User: The target is an XRE family transcriptional regulator from Paenibacillus.

Target sequence: MSVAIVIKLESVLSEAGITKNALAREAKVRPNLIYDMCDGKTKRIDLETLSVILDTLISMTGRRYSLSDILEYIEDVKQ

Starting nanobody, numbered sequentially along the chain: QVQLVESGGGSVQPGESLRLSCQASGRISSIYRMAWYRQAPGKQRELVAKIFSYGDIEYGDSAWGRFTISRDNTRNTVYLQMTSLNVEDTAVYYCNGIIIEGGPGPRAGDYWGRGTQVTVSS

The two are predicted to dock like this:
């Protein structure tokens, strides 16, 4: 079974017109944290960091975001 | 709607080479993973190779040393270079992708091509 939790942060930023550096600056996180998430390289993330990213996106855009906008589980049942 | 289309299949003799291509098209925001699978008659589908967005590559047991996966990110295309083919490599080769769709409320999906036949026979 191939299991994938994919990170959709790059898609969210692109749709919102927000740069990775702008998000990192506003969230007060290292830029590489945002770059790694957008690259799909991140394998571990603190729940607090994830919350800060969501709060920051909401603050920067005035739009509602939830965890499902950032993460998605895809079950590959026949591998 | 995202689609995967394989090409490059065909009939070859043992020892020859083939290059398969798979192009992803449609409203694509990003590609998390592309992979090649194959299924020979009477056998279960098996992984041949996969390549992740961050560059890591994994090969299945039967492909080790003979096949190379690569990609062209500017064309959303993945390749499978197959060398030293033998009759046991005869199969339908399927392209698979974990792809994030573009647009509002992005969604990720697990996509499959229709497959391309590779036949190795003398």
């Amino acid at each position: 079974m191939s299991v994938a939790i994919v990170i959709k942060l790059e898609s969210v930023l692109s749709e919102a017109g927000i740069t990775k550096n702008a998000l990192a600056r506003e969230a007060k996180v290292r830029p590489n944290l945002i770059y790694d998430m957008c690259d799909g390289k991140t394998k571990r993330i603190d729940l607090e960091t994830l919350s800060v990213i969501l709060d920051t996106l909401i603050s920067m855009t005035g739009r509602r975001y939830s965890l499902s906008d950032i993460l998605e589980y895809i079950e590959d049942v026949k591998q | 709607q995202v689609q995967l289309v394989e090409s490059g299949g065909g009939s070859v003799q043992p020892g020859e080479s083939l290059r398969l291509s798979c192009q992803a098209s449609g409203r694509i925001s990003s590609i998390y993973r592309m992979a090649w699978y194959r299924q020979a008659p009477g056998k279960q589908r098996e992984l041949v190779a996969k390549i992740f967005s961050y560059g890591d590559i994994e090969y299945g047991d039967s492909a080790w040393g003979r096949f190379t996966i690569s990609r062209d990110n500017t064309r959303n295309t993945v390749y499978l270079q197959m060398t030293s083919l033998n009759v046991e490599d005869t199969a339908v080769y399927y392209c698979n992708g974990i792809i994030i769709e573009g647009g509002p409320g992005p969604r990720a999906g697990d996509y499959w091509g229709r497959g391309t036949q590779v036949t190795v026979s003398s």

All structures and binding effects here are computed, not measured.

The first trial mutates G to A at position 103 in the binder's CDR3, where the glycine grazes target E15. Keep or toss, binding-wise?

Model: Toss; predicted binding worsens, and the starting design remains the current lead. The variant has no reliable placement on the target. Since the glycine makes so little contact, the loop may depend on its flexibility.

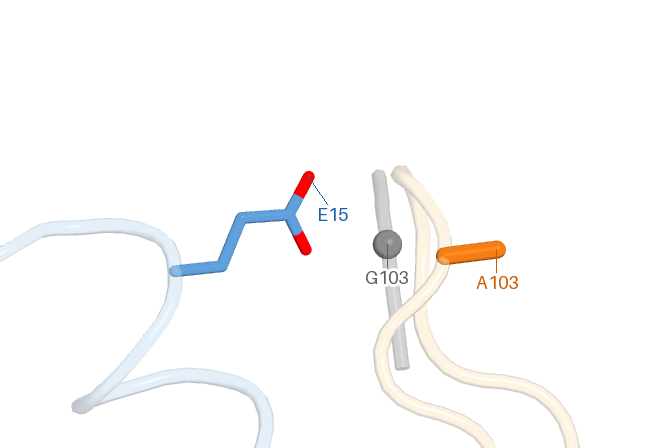
G to A at position 103 beside target E15, with the old residue gray, the new one orange and the target blue. The close-ups each come from a single predicted structure, whose polar contacts are dashed; the discussion ignores those that don't recur across predictions.

User: Binder S29, in CDR1, hydrogen-bonds to target S11. Y54, in CDR2, rests on target G40 and K41 and hydrogen-bonds to K43. Would S to F at position 29 with Y to S at position 54 disrupt binding?

Model: Yes, predicted binding is severely disrupted, with no dependable complex. Phenylalanine lacks the serine's hydroxyl, and serine lacks the tyrosine's reach, so either mutation could be responsible.

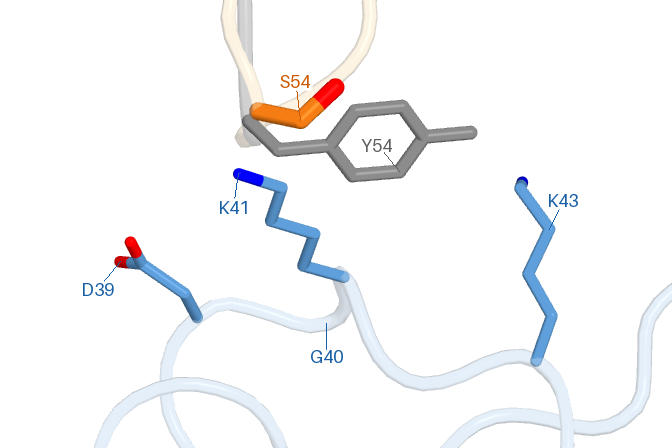
Y to S at position 54, overlaid on the earlier pose, with target G40, K41 and K43.

User: In CDR3, P104 brushes target E15, and R107 brushes target K8 and E72. What is the expected outcome of P to G at position 104 with R to K at position 107?

Model: Binding is likely comparable to the current lead, which stays. Binder K107 forms a salt bridge with target E72, the G105 backbone hydrogen-bonds to target E15, and P106 meets target V12. A looser loop may offset these gains.

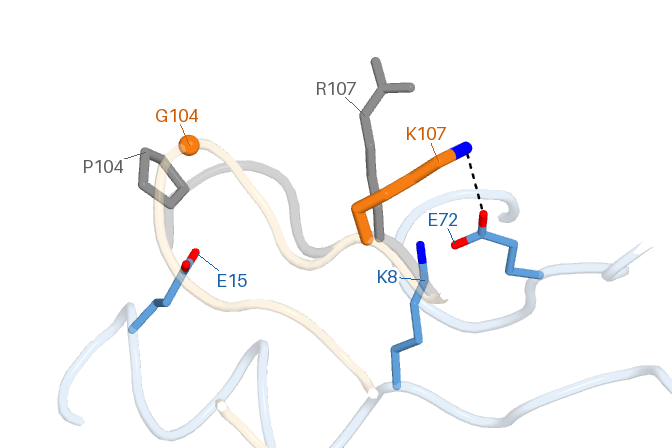
P to G at position 104 and R to K at position 107, with target K8, E15 and E72.

User: Binder Y54 contacts target G40, K41 and K43, while P106 in CDR3 leans on target S11 and hydrogen-bonds through its backbone to K8. Y to D at position 54 with P to Q at position 106: keep or toss?

Model: Toss; predicted binding worsens sharply, and the placement is uncertain. Aspartate removes the ring and may be repelled by target D39, though the glutamine could also contribute.

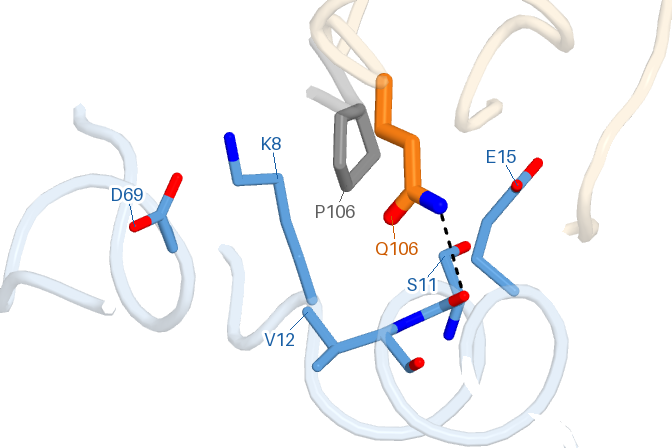
P to Q at position 106, with target K8, S11 and V12.

User: Would G to D at position 103, where the binder's glycine skims target E15, disrupt binding?

Model: Yes, predicted binding is badly disrupted, and no trustworthy arrangement emerges. Both alanine and aspartate fare poorly here, suggesting a need for glycine. Repulsion from target E15 could explain aspartate's larger penalty.

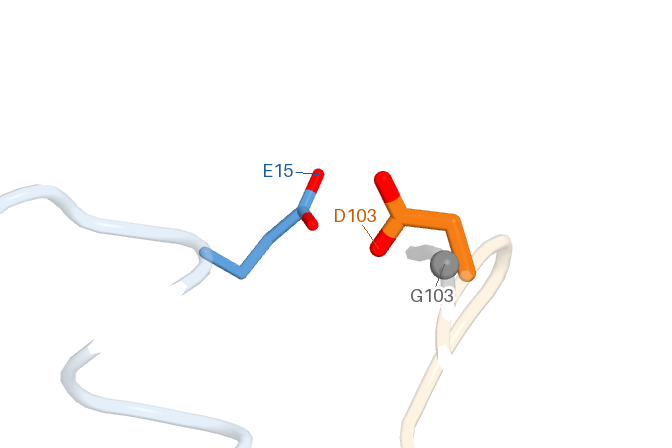
G to D at position 103, overlaid on the earlier pose, with target E15.

User: In CDR3, I100 lies against target K8, and G109 just reaches target I74. What is expected from I to V at position 100 with G to P at position 109?

Model: Binding is likely much impaired relative to the current lead, and the new contacts cannot be trusted. Proline may distort the backbone beside binder A108, which hydrogen-bonds to target E72, while valine offers less surface for packing. Their effects are not separated.

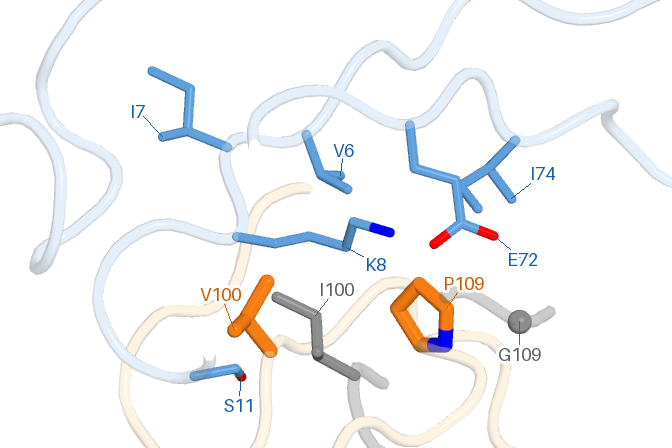
I to V at position 100 and G to P at position 109, with target V6, K8, E72 and I74.

User: S to Y at position 29 replaces the binder serine that hydrogen-bonds to target S11. Keep or toss?

Model: Toss; computed binding is far worse, with no convincing fit. This mutation comes alone, and it suggests that the site suits a small polar group better than a bulky ring, consistent with the earlier phenylalanine variant.

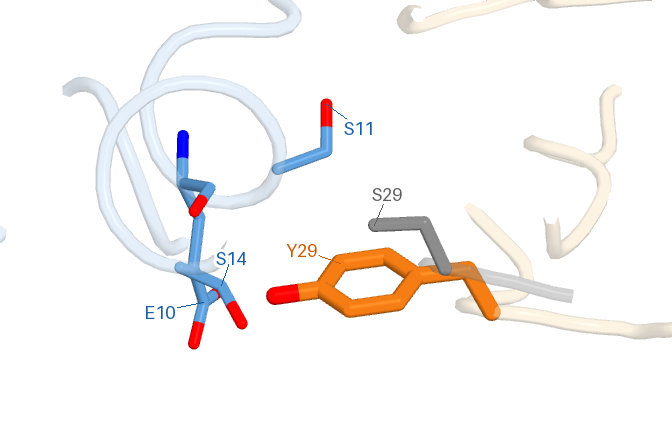
S to Y at position 29, with target E10, S11 and S14.

User: I98, in CDR3, lightly contacts target V6 and I74. Would I to R at position 98 disrupt binding?

Model: Yes, a large loss is predicted, and the binder's position becomes uncertain. A long, charged side chain is probably hard to accommodate beside these hydrophobic residues.

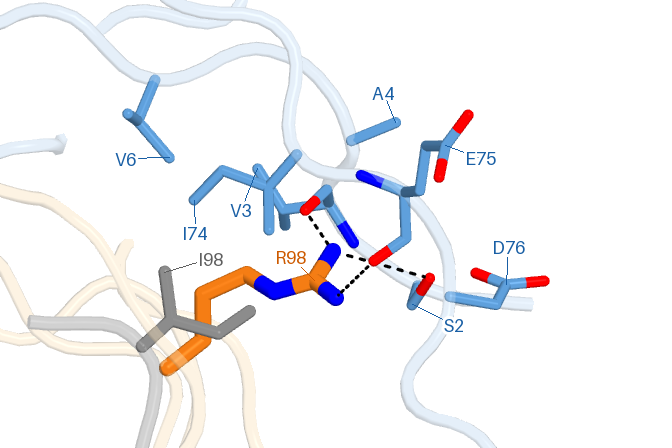
I to R at position 98, with target A4, V6 and I74.

User: What is the expected outcome of Y to H at position 54, given the binder tyrosine's packing against target G40 and K41 and its hydrogen bond to K43?

Model: Binding is likely impaired relative to the current lead. Histidine sits against target D39 and K41 and hydrogen-bonds to the D39 backbone, but lacks the G40 and K43 contacts. Binder Y32 also loses target G40, and W112 loses target Q79. Tyrosine's longer reach seems to matter, as the serine and aspartate variants also suggest.

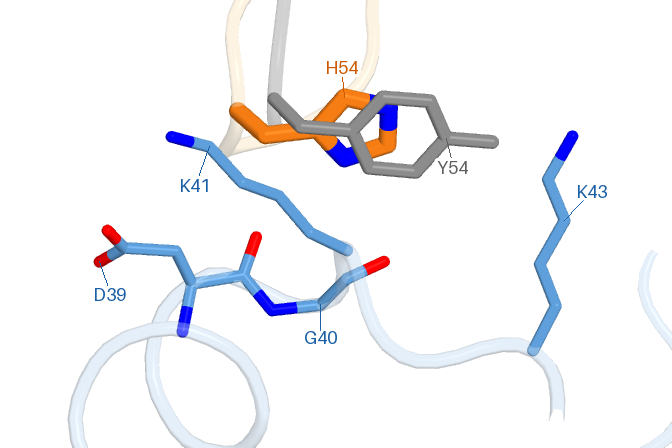
Y to H at position 54, with target D39, G40, K41 and K43.

User: Binder Y54 engages target G40, K41 and K43, while P104 only grazes target E15. Y to S at position 54 with P to Y at position 104: keep or toss?

Model: Toss; predicted binding falls steeply, leaving no credible complex. Losing Y54 is a plausible cause, since every variant lacking it fares worse, but an effect at position 104 cannot be excluded.

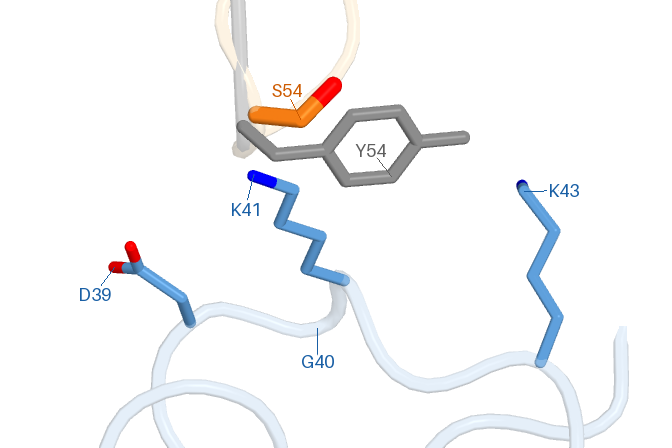
Y to S at position 54, overlaid on the earlier pose, with target D39, G40, K41 and K43.

User: R33, in CDR1, makes marginal contact with target S2. Would R to L at position 33 disrupt binding?

Model: Yes, modelled binding is weaker. Leucine only brushes target V3. Binder Y32 gains contact with V3 and a hydrogen bond to the target's G40 backbone. Y54 gains target D39 but loses its bond to K43, and W112 leaves target Q79. The cost may therefore be indirect, through shifts in other binder residues.

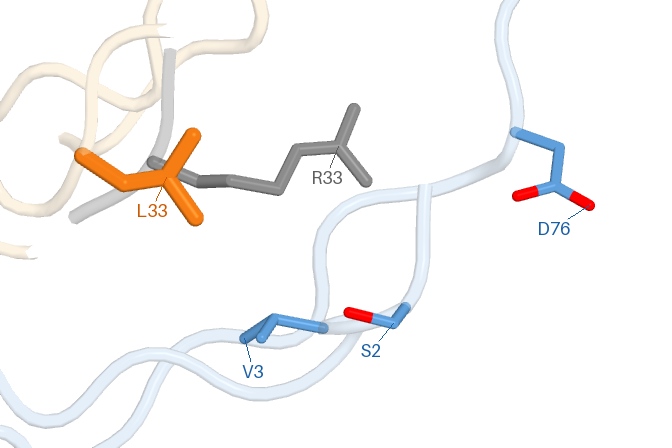
R to L at position 33, with target S2, V3 and D76.

User: S30, in CDR1, skims target S11. Binder P106 rests on S11 and bonds through its backbone to target K8. What is expected from S to K at position 30 with P to G at position 106?

Model: Binding is likely improved, so both mutations carry forward as the current lead. K30 forms a salt bridge with target E10 and hydrogen-bonds to the C38 backbone, while G106 retains the bond to K8. Binder Y32 gains a hydrogen bond to the target's I7 backbone, P104 settles against target E15, and R107 forms a salt bridge with target E72. Lysine plausibly complements the acidic patch while glycine lets CDR3 adjust, but neither can be credited alone.

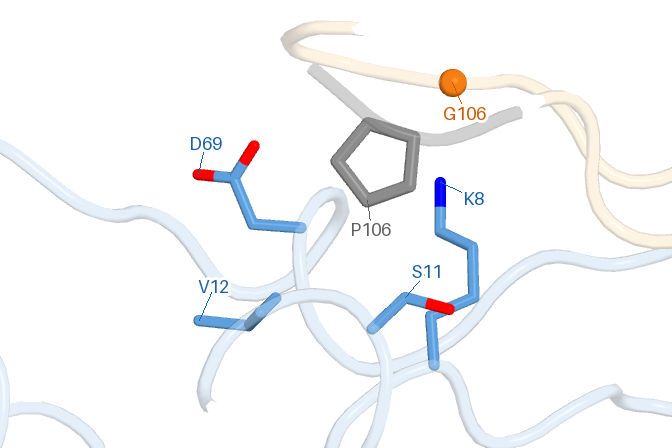
P to G at position 106, with target K8, S11 and V12.

User: Binder I100 now lies against target V6 and K8, and R107 has packing and a salt bridge with target E72. I to L at position 100 with R to H at position 107: keep or toss?

Model: Either. Predicted binding is essentially unaffected, and the current lead stays. L100 keeps only K8, and H107 rests against E72 with a hydrogen bond. Binder Y37 and I98 gain target K78 and V77, respectively. That may balance the loss of contacts from binder Y32, P104 and G106 to target G40, E15 and K8.

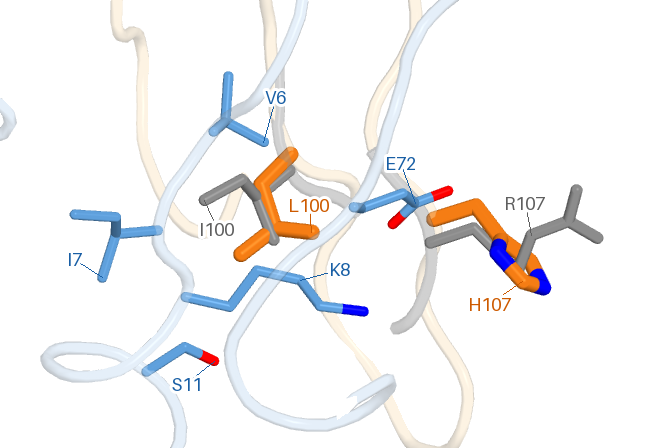
I to L at position 100 and R to H at position 107, with target V6, K8 and E72.

User: K50, in CDR2, scarcely reaches target M1. Would K to V at position 50 disrupt binding?

Model: No, predicted binding looks undisturbed, and the current lead is retained. Valine nestles against M1, and binder R45 gains a hydrogen bond to target Q79. Both target residues are chain ends, whose likely mobility may limit the benefit.

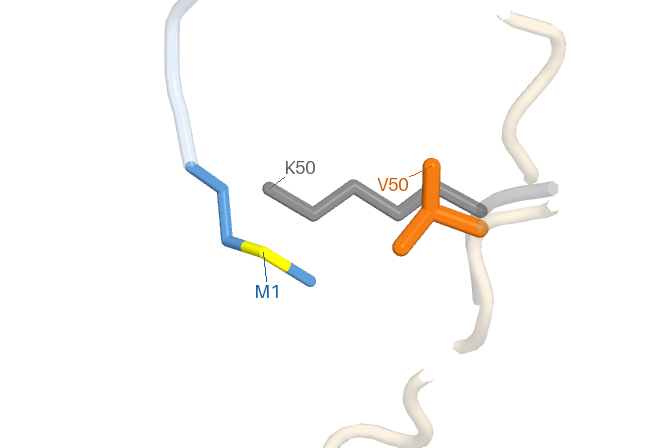
K to V at position 50, with target M1.

User: G105, in CDR3, has no consistent target contact, and R107 pairs with target E72. What is expected from G to A at position 105 with R to H at position 107?

Model: Binding is likely comparable, so neither carries forward. A105 also finds no steady partner, H107 hydrogen-bonds to E72, and binder I98 gains target V77. A polar contact with E72 may serve about as well as the salt bridge.

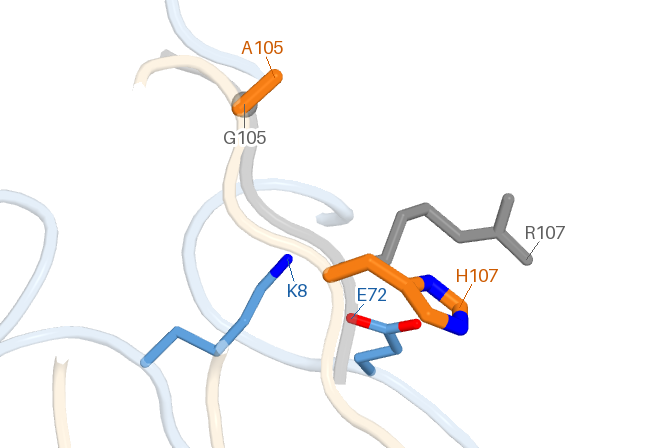
G to A at position 105 and R to H at position 107, with target K8 and E72.

User: D110, in CDR3, only grazes target I74. D to F at position 110: keep or toss?

Model: Keep; predicted binding improves, making this the current lead. The ring lies against target S2, V3 and A4 on one side and I74, E75 and D76 on the other. Binder framework residue W112 gains packing and a hydrogen bond with D76, though A108 loses target I74. Phenylalanine probably fills space between the two target segments. It also removes a negative charge that sits near D76 in the starting design.

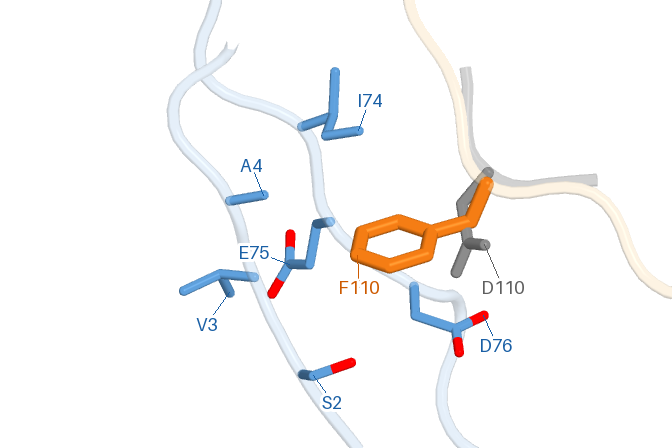
D to F at position 110, with target S2, V3, A4, I74, E75 and D76.

User: Which design is best overall, and what does this target want from a binder?

Model: The best combines S to K at position 30, P to G at position 106 and D to F at position 110. Its predicted binding is far better than the starting design's, with moderate confidence in the modelled interface.

Final sequence: QVQLVESGGGSVQPGESLRLSCQASGRISKIYRMAWYRQAPGKQRELVAKIFSYGDIEYGDSAWGRFTISRDNTRNTVYLQMTSLNVEDTAVYYCNGIIIEGGPGGRAGFYWGRGTQVTVSS

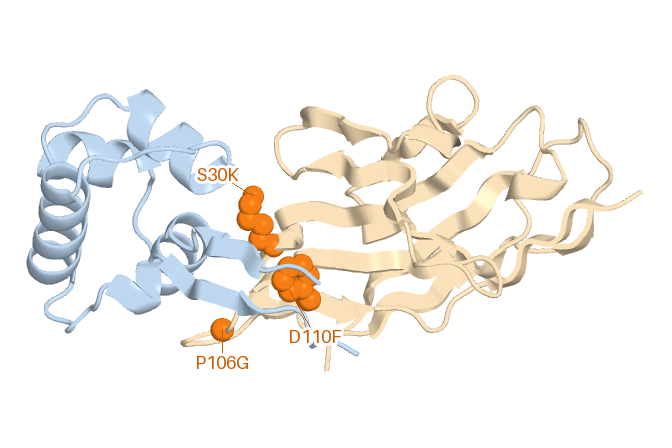
The whole final complex, with the target pale blue, the binder pale orange and side chains that differ from the start as orange spheres.

The predictions favor hydrophobic side chains along the target's strands: binder F110 against target A4 and I74, and binder Y32, I100 and A108 around target V6. Leucine appears tolerated at position 100. The backbones of binder G106 and A108 add hydrogen bonds to target K8 and E72.

Around that core, they favor a small hydroxyl at binder position 29 for target S11 and tyrosine at 54 for target G40, K41 and K43, with S53 bonding to the target's D39 backbone. Lysine at 30 complements target E10, although its benefit is seen only together with glycine at 106. Position 107 appears to accept arginine, lysine or histidine facing target E72.

The predictions argue against a bulky ring at binder position 29, leucine in place of R33, shorter side chains at 54, arginine at 98 and replacing G103, especially with an acid. Valine at 100 combined with proline at 109 is also disfavored.